Side-chain variation in a minibinder against a SUKH-3 immunity protein

The target is the SUKH-3 immunity protein of a toxin-antitoxin system from Actinomycetes.

Target sequence: MTYDILFWRVPEGGSWEQARAALNAEYDAWEAETGGRDPYPHRLTERRRADWERLLRRVEAEVGPGEAEEYLTGVEFWRTGPHGVFQLCYGGETAGIEIAYRYPGETALPIMEEAYRIARLVEEELGLLGYDHEVDQPVRTGDPRRAAARLGGIADWAQRTLG

Starting minibinder sequence: HSPAYMAVVEELRTRGKALLAAVEAFAERHGKSKAVAKLQFHVQAMLMELYSGPLLDLDRVRAELEDYERTYERIVEAAQ

Backbone model:
């Protein structure tokens, strides 16, 4: 379990809830077809791969170099930086930014501010809409300080519980 | 949540915490490479799940922990 900022491809005039429901129906159909044996594969077209490459150039300009890899389920970017570690992933229909609950108290703010800057780049380059369900806010208008308070609070609990 | 289920959960919690502590001690002594940082991330995410309370597929979680334990062993061997 991680702190997740999630992104969906939302058609003009639609909502992210509608896009999520449609994608969940596709996942259910895939699971039924494969009997749950195979993970849902990526939907990366040539255009979507080009979008990802432009995104990574902007991300690395913002936060410095990281490592990119490809899996059956999508593409991933991993970075360990001075504020912490995040993972960025993209499967074509969705993207995600994942942060571990390892940034207690005030240490949560720098990594979360960075994550929200990256999240806005994700929206711009991949054409997705981002949402932070932990604090019920969209990426575009959201306040990273609210997200950091939530991340830091849960990380405080995790430090006491996990040691 | 039967007594048998909870016995497995407690086993996985204990092993997972021991692994997380070992990975953190390794990182402090040898530095945090990408492999160590990824392992730390995943072990903690698994432990968060074990402590946060939903009913889990414990065979899946056990397999994940065993893979992380093998990954840690490979990291330690590579440092020697």
């Amino acid at each position: 379990m991680t702190y997740d900022i999630l992104f969906w491809r939302v058609p003009e005039g639609g909502s992210w809830e509608q896009a999520r429901a449609a994608l969940n129906a596709e996942y259910d159909a895939w699971e039924a077809e494969t009997g749950g044996r195979d993970p849902y594969p990526h939907r990366l077209t040539e255009r979507r791969r080009a979008d990802w490459e432009r995104l990574l150039r902007r991300v690395e300009a913002e936060v410095g170099p990281g490592e990119a890899e490809e899996y059956l389920t999508g593409v991933e970017f991993w970075r360990t930086g001075p504020h912490g570690v995040f993972q960025l992933c993209y499967g074509g229909e969705t993207a995600g930014i994942e942060i571990a609950y390892r940034y207690p108290g005030e240490t949560a703010l720098p990594i979360m501010e960075e994550a929200y800057r990256i999240a806005r780049l994700v929206e711009e380059e991949l054409g997705l809409l981002g949402y932070d369900h932990e604090v019920d806010q969209p990426v575009r208008t959201g306040d990273p300080r609210r997200a950091a308070a939530r991340l830091g609070g849960i990380a405080d609990w995790a430090q006491r519980t996990l040691g | 949540h039967s007594p048998a289920y909870m016995a497995v959960v407690e086993e996985l919690r204990t092993r997972g915490k021991a692994l997380l502590a070992a990975v953190e001690a390794f990182a402090e002594r040898h530095g945090k490479s990408k492999a160590v940082a990824k392992l730390q991330f995943h072990v903690q995410a698994m432990l968060m799940e074990l402590y946060s309370g939903p009913l889990l597929d414990l065979d899946r979680v056990r397999a994940e922990l065993e893979d992380y334990e093998r990954t840690y062993e490979r990291i330690v061997e590579a440092a020697q």

All structures and binding effects described here are computed predictions, and none has been measured.

1. The mutation p.Met48Val, in the binder's second helix, leaves predicted affinity about the same. Met48 lies against the target's Met1, Tyr101, Trp157, Ala158 and Leu162, whereas the shorter valine reaches only Met1. The binder's Gln44 also loses its hydrogen bond to target Arg102. The contacts do not explain why these losses cost so little. The starting design remains the current lead.

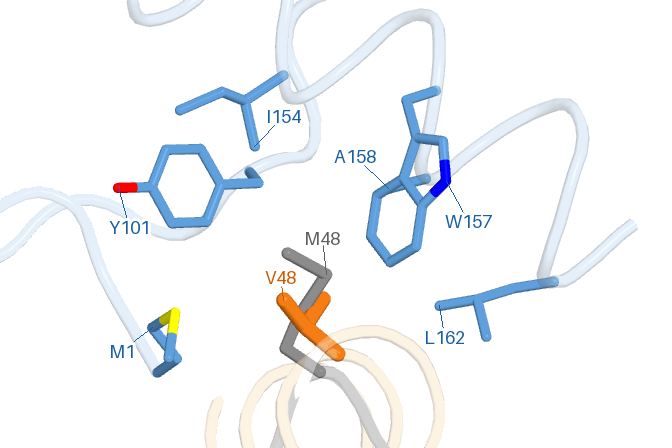
Close-up of p.Met48Val, with the old side chain in gray, the new one in orange, and target Met1, Tyr101, Trp157, Ala158 and Leu162 in blue. In every panel, a dashed line is a polar contact in that particular model; only those that persist from model to model count as bonds in the text.

2. With p.Glu49Ser, also in helix 2, the mutant is a better predicted binder. Glutamate only grazes the target's Met1, while serine forms a hydrogen bond to that residue's backbone. A small polar group may suit this end of the target chain better than a long acidic one. The mutant becomes the current lead.

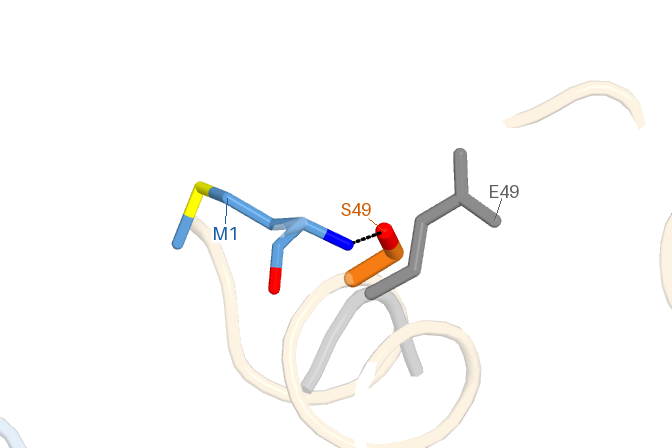
The mutation p.Glu49Ser beside target Met1.

3. Combining p.Lys17Asn in helix 1 with p.Met48Phe makes the modelled interaction much weaker. In the current lead, Lys17 rests on target Leu162, and Met48 on target Met1, Tyr101, Trp157 and Leu162. The mutant cannot be placed reliably, so its contacts are unknown. A rigid ring may fit poorly where flexible methionine sits, but either mutation could be responsible, and neither is kept.

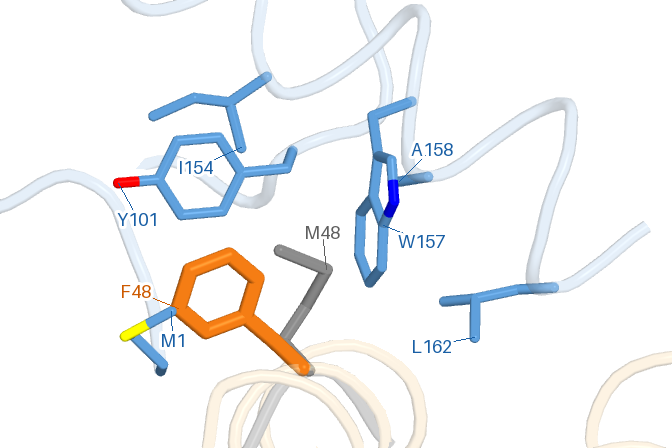
The mutation p.Met48Phe, laid onto the earlier pose, among target Met1, Tyr101, Trp157 and Leu162.

4. The helix 2 mutant p.Leu47Val ranks about level with the current lead. Both side chains touch target Leu162, so a smaller aliphatic group appears sufficient. Elsewhere, binder Met48 gains contact with target Ala158, and binder Ser49 loses its hydrogen bond to target Met1, which suggests that this bond may not be the whole of serine's advantage. Leu47 is retained.

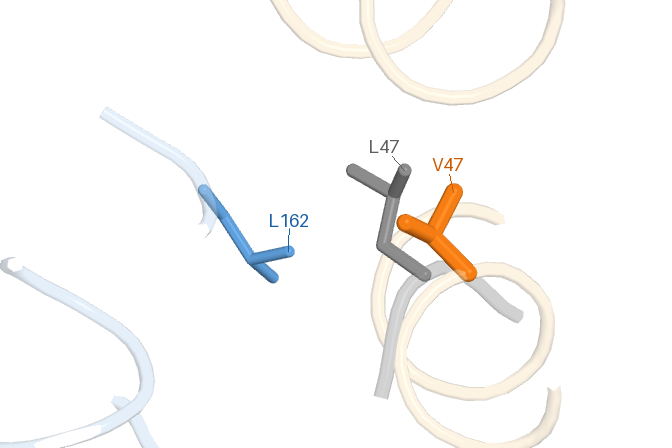
The mutation p.Leu47Val next to target Leu162.

5. Predicted affinity falls sharply when p.Lys38Tyr and p.Leu47Arg are made together in helix 2. Lys38 forms a salt bridge with target Glu69, hydrogen-bonds to Tyr71 and lies along Trp78, while the binder's Leu47 meets target Leu162. No dependable complex emerges for the mutant, which is discarded. Removing a complementary charge and placing a new charge beside a leucine are both plausible causes, but they cannot be separated here.

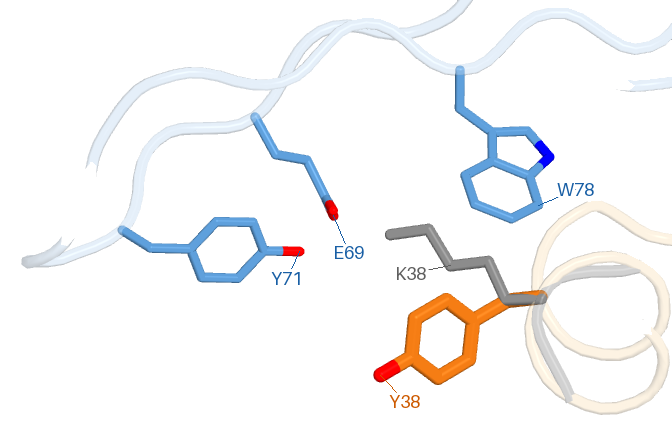
The mutation p.Lys38Tyr, superimposed on the earlier pose, with target Glu69, Tyr71 and Trp78.

6. The mutant carrying p.Phe41Arg and p.Gln44Tyr is a far poorer predicted binder. Both positions lie in helix 2, where Phe41 nestles among the target's Thr2, Trp78, Glu98, Ile99 and Ala100, and Gln44 hydrogen-bonds to target Arg102 and the backbone of Tyr101. The pair thus replaces an aromatic contact and a polar one at once, leaving the binding mode unresolved. The current lead is unchanged.

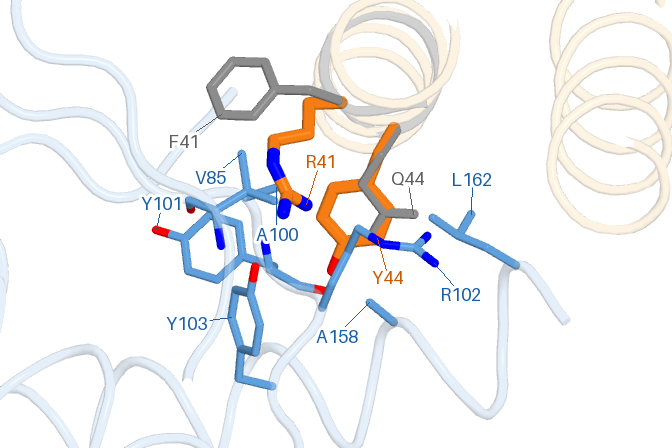
The mutations p.Phe41Arg and p.Gln44Tyr, laid onto the earlier pose, near target Val85, Ala100, Tyr101 and Arg102.

7. On its own, p.Phe41Arg also ranks far lower and is rejected. Again no trustworthy pose is obtained, so this mutation is enough to produce a loss like the preceding one, although that does not show Tyr44 to be harmless. The target surface around Trp78, Ile99 and Ala100 probably favors a nonpolar ring over a charged group that is costly to remove from water.

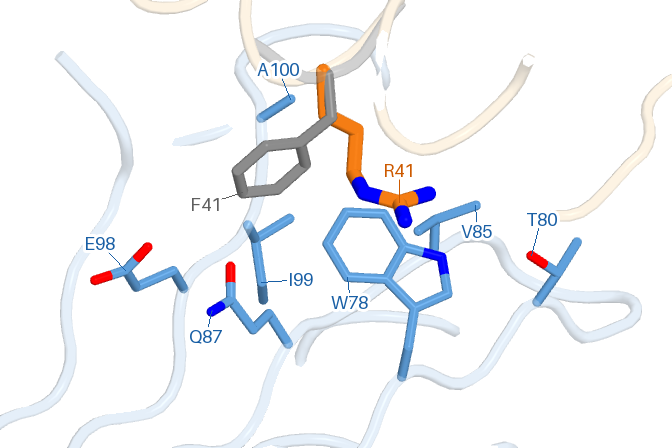
The mutation p.Phe41Arg, overlaid on the earlier pose, with target Trp78, Glu98, Ile99 and Ala100.

8. The modelled interaction gets much weaker with p.Lys34Tyr, early in helix 2. Lys34 forms salt bridges with the target's strand residues Glu67 and Glu69, while the mutant has no well-defined position on the target. Lost charge pairing and the bulk of the aromatic ring are both possible explanations, and this mutant alone cannot distinguish them. It is not carried forward.

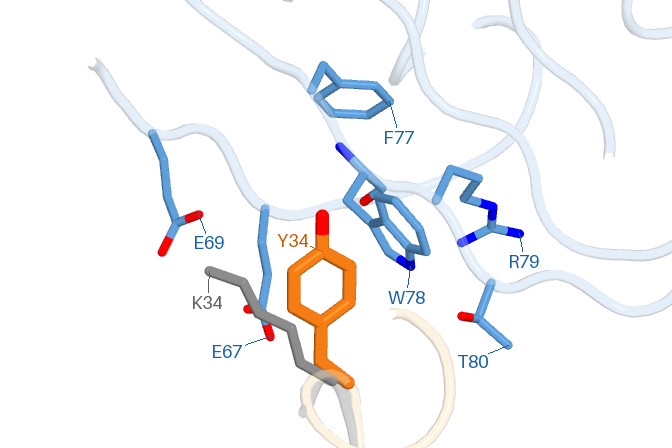
The mutation p.Lys34Tyr, placed on the earlier pose, near target Glu67, Glu69, Trp78 and Thr80.

9. Predicted affinity rises with p.Lys34Val and p.Ala37Gln, and both enter the current lead. Val34 still touches target Glu67 but gives up the salt bridges, while binder Lys38 gains one to Glu67. A turn along the helix, Gln37 settles against target Thr80 and Val85, where alanine scarcely reaches Thr80. Neither mutation can be credited alone. Position 34 evidently needs no charge in this setting, so tyrosine's shape may be part of its difficulty.

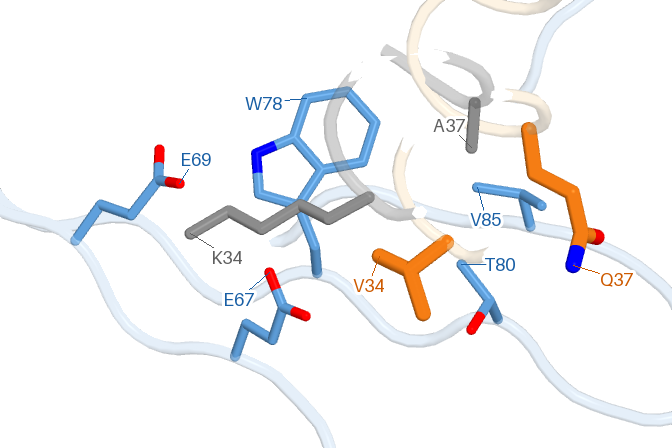
The mutations p.Lys34Val and p.Ala37Gln with target Glu67, Glu69, Thr80 and Val85.

10. Together, p.Phe41Trp and p.Ser49Phe give a much poorer predicted binder, and both are dropped. In the current lead, Phe41 fills the site beside target Trp78 and Ile99, and Ser49 hydrogen-bonds to the backbone of target Met1. The mutant's placement is too uncertain to assign contacts. Tryptophan may be too large for its site, or phenylalanine may crowd the target's amino terminus.

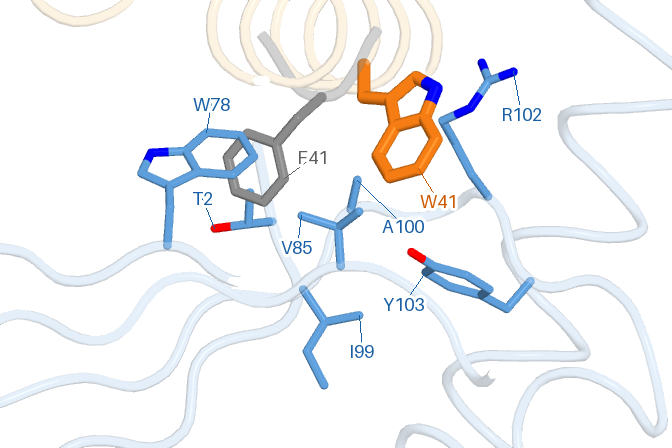
The mutation p.Phe41Trp among target Thr2, Trp78, Val85, Ile99 and Ala100.

11. The helix 2 pair p.Gln40Val and p.Tyr51Arg ranks far below the current lead and is set aside. Gln40 touches and hydrogen-bonds to target Arg102, while Tyr51 covers Trp157, Thr161 and Leu162 on a target helix. Valine has no hydrogen-bonding side chain, and arginine would bring charge to a largely nonpolar patch. Without a credible mutant complex or either single mutant, both explanations remain inferences.

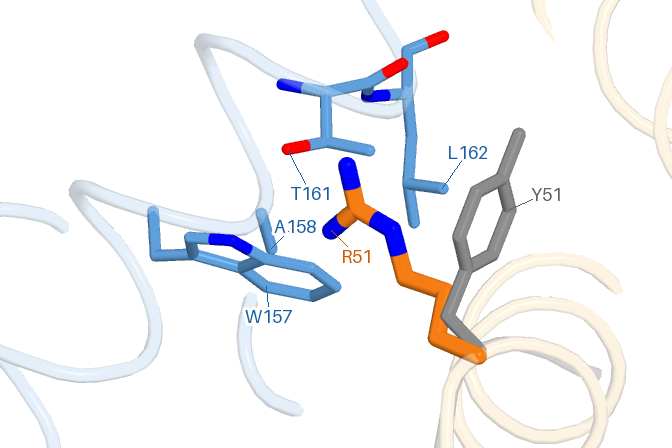
The mutation p.Tyr51Arg, superimposed on the earlier pose, beside target Trp157, Thr161 and Leu162.

12. With p.Lys17Ile in helix 1 and p.Pro54Arg in a loop, the modelled interaction gets stronger. Ile17, like the lysine it replaces, only brushes target Thr161 and Leu162. Arg54 just reaches target Met1, whereas proline has no persistent contact, and binder Val34 now also meets target Thr80. These small differences do not clearly explain the gain. Both mutations pass into the current lead.

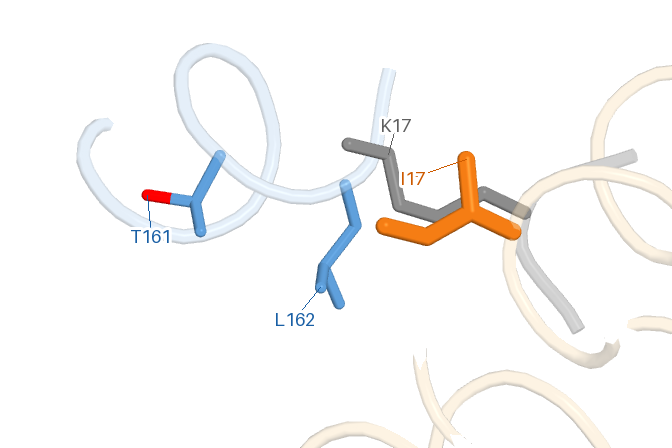
The mutation p.Lys17Ile near target Thr161 and Leu162.

13. The single mutation p.Phe41Lys causes a steep fall in predicted affinity. The ring that spans target Thr2, Trp78 and Glu98 to Ala100 is removed, and no convincing binding mode remains. As with arginine, a flexible cation seems a poor substitute for a flat hydrophobic surface, even with the target's acidic Glu98 nearby. Phe41 stays.

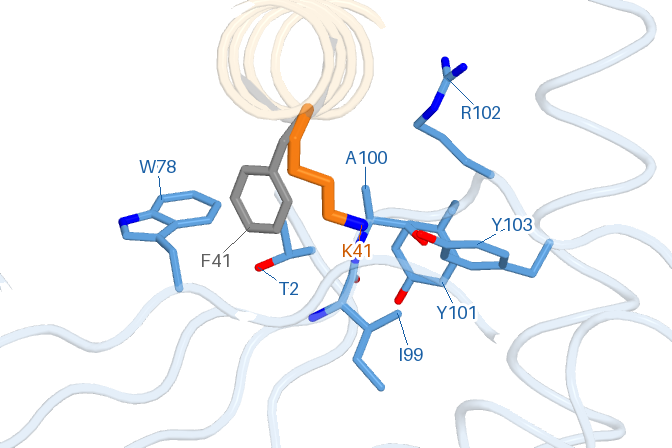
The mutation p.Phe41Lys, laid onto the earlier pose, with target Thr2, Trp78, Ile99 and Ala100.

14. The mutant p.Gln44Thr ranks higher and becomes the current lead. Gln44 lies against the target loop residues Tyr101 and Arg102 and hydrogen-bonds to the Tyr101 backbone. Threonine instead contacts Ala100 and Arg102 and hydrogen-bonds to the latter. Its compact side chain, bearing both a methyl and a hydroxyl, may fit this loop more closely. The gain comes even though binder Val34 loses contact with target Glu67 and Thr80.

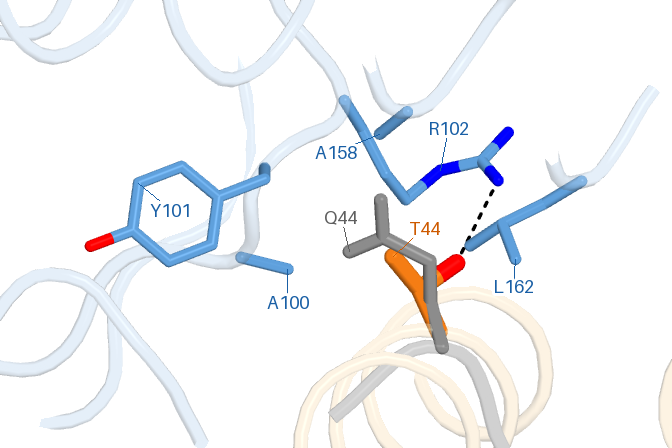
The mutation p.Gln44Thr alongside target Ala100, Tyr101 and Arg102.

15. Pairing p.Gln37Asn with p.Phe41Arg yields a far poorer predicted binder, which is not retained. The mutant cannot be positioned with confidence. Asparagine might fall short of target Thr80 and Val85, which Gln37 reaches, but replacing Phe41 with arginine is already very damaging alone in mutant 7. The result therefore says little about position 37.

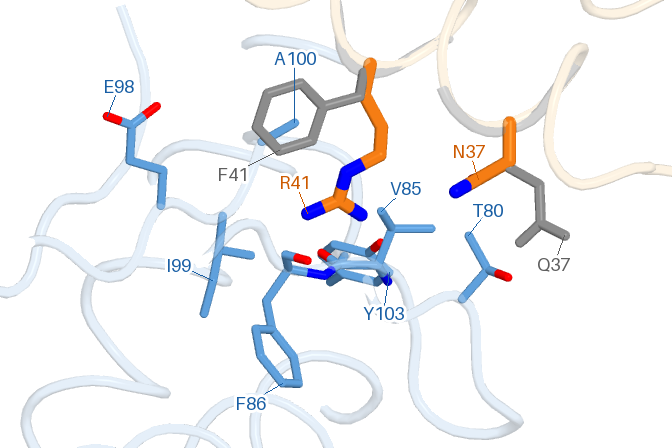
The mutations p.Gln37Asn and p.Phe41Arg, overlaid on the earlier pose, with target Thr80, Val85, Glu98, Ile99 and Ala100.

16. Predicted affinity falls a long way with p.Leu20Gln in helix 1. Leu20 makes only glancing contact with target Arg102 and Leu162, yet the mutant lacks a reliable pose, so direct contacts hardly account for the loss. The leucine may help hold the binder's own helices together, a role a polar amide would fill poorly. The current lead keeps Leu20.

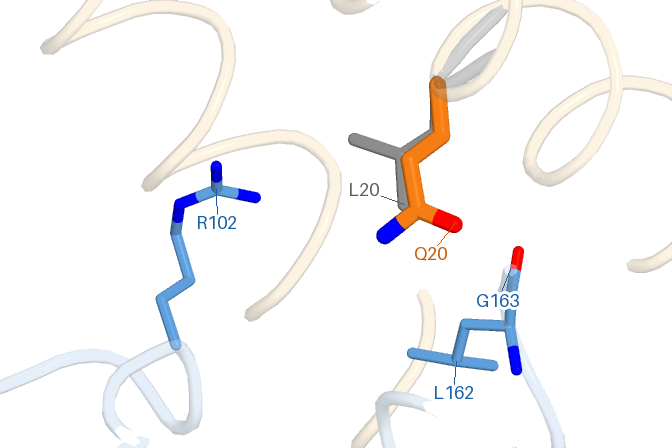
The mutation p.Leu20Gln, placed on the earlier pose, near target Arg102, Leu162 and Gly163.

17. Introducing p.Ala7Glu and p.Gln37Glu leaves the modelled interaction essentially as strong as before. Position 7, in helix 1, has no lasting target contact in either form, and Glu37 sits on target Thr80 and Val85 as the similarly shaped glutamine does. Binder Gln40 gains a hydrogen bond to target Arg102, but binder Lys32 comes close to that like-charged residue, and binder Thr44 loses contact with target Ala100. These effects may cancel. Neither mutation is adopted.

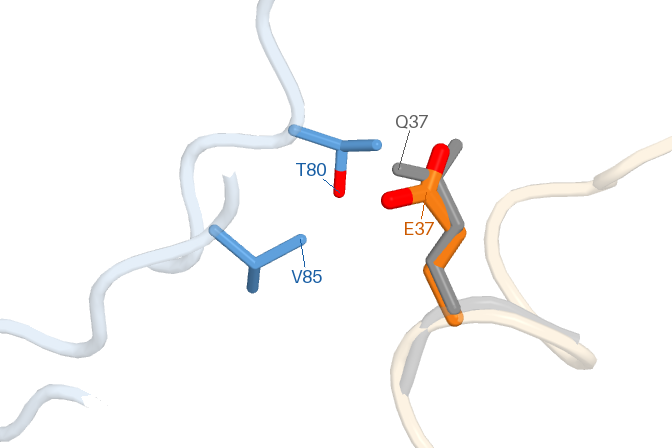
The mutation p.Gln37Glu beside target Thr80 and Val85.

18. The mutant with p.Gln37Leu and p.Met48Tyr ranks much lower, and the current lead stands. Gln37 contacts target Thr80 and Val85, and Met48 contacts target Met1, Tyr101 and Trp157, but the mutant's arrangement is undetermined. As in mutant 3, an aromatic ring at position 48 accompanies a large loss. This hints at crowding, although a second mutation clouds both cases.

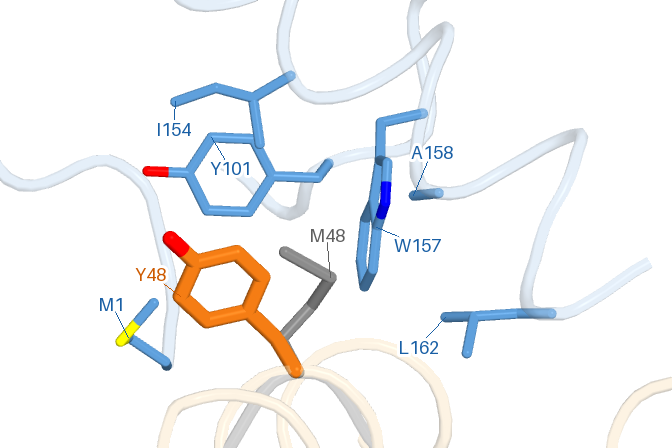
The mutation p.Met48Tyr, laid onto the earlier pose, among target Met1, Tyr101, Trp157 and Leu162.

The best design overall is mutant 14, a far better predicted binder than the starting design, with a confidently modelled interface. It carries p.Lys17Ile, p.Lys34Val, p.Ala37Gln, p.Gln44Thr, p.Glu49Ser and p.Pro54Arg.

Final sequence: HSPAYMAVVEELRTRGIALLAAVEAFAERHGKSVAVQKLQFHVTAMLMSLYSGRLLDLDRVRAELEDYERTYERIVEAAQ

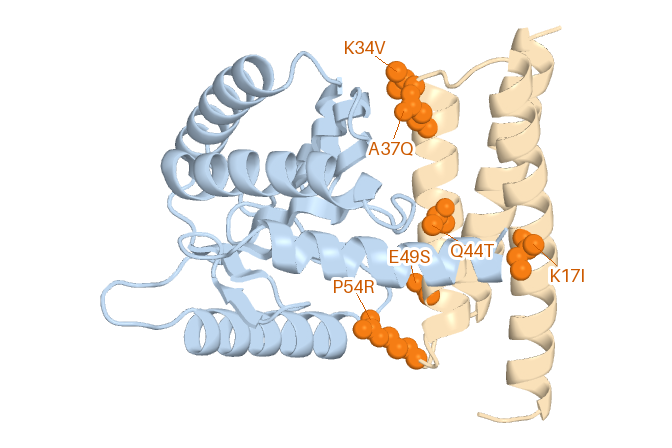
The whole final complex, with the target in pale blue, the binder in pale orange and the side chains that differ from the start as orange spheres.

Against this target, the predictions favor an interface carried by helix 2 and centered on phenylalanine at position 41, which lies against target Thr2, Trp78 and Glu98 to Ala100. On one side, binder Lys38 pairs with target Glu67 and Glu69, and a glutamine-sized residue at position 37 reaches target Thr80 and Val85. On the other, the binder's hydrophobic Leu47, Met48 and Tyr51 cover the target helix around Trp157 and Leu162, with valine tolerated at either 47 or 48. Small hydroxyl-bearing residues are favored at position 49, beside target Met1, and at position 44, beside target Arg102, which also forms a salt bridge with binder Glu24.

The predictions argue most clearly against arginine or lysine at binder position 41, tyrosine at 34 and glutamine at 20. Aromatic residues at 48 or 49, tryptophan at 41, tyrosine at 38 and arginine at 47 or 51 also warrant caution, though they appear only in double mutants. Likewise, the support for Val34 with Gln37, and for Ile17 with Arg54, applies to each pair as a whole.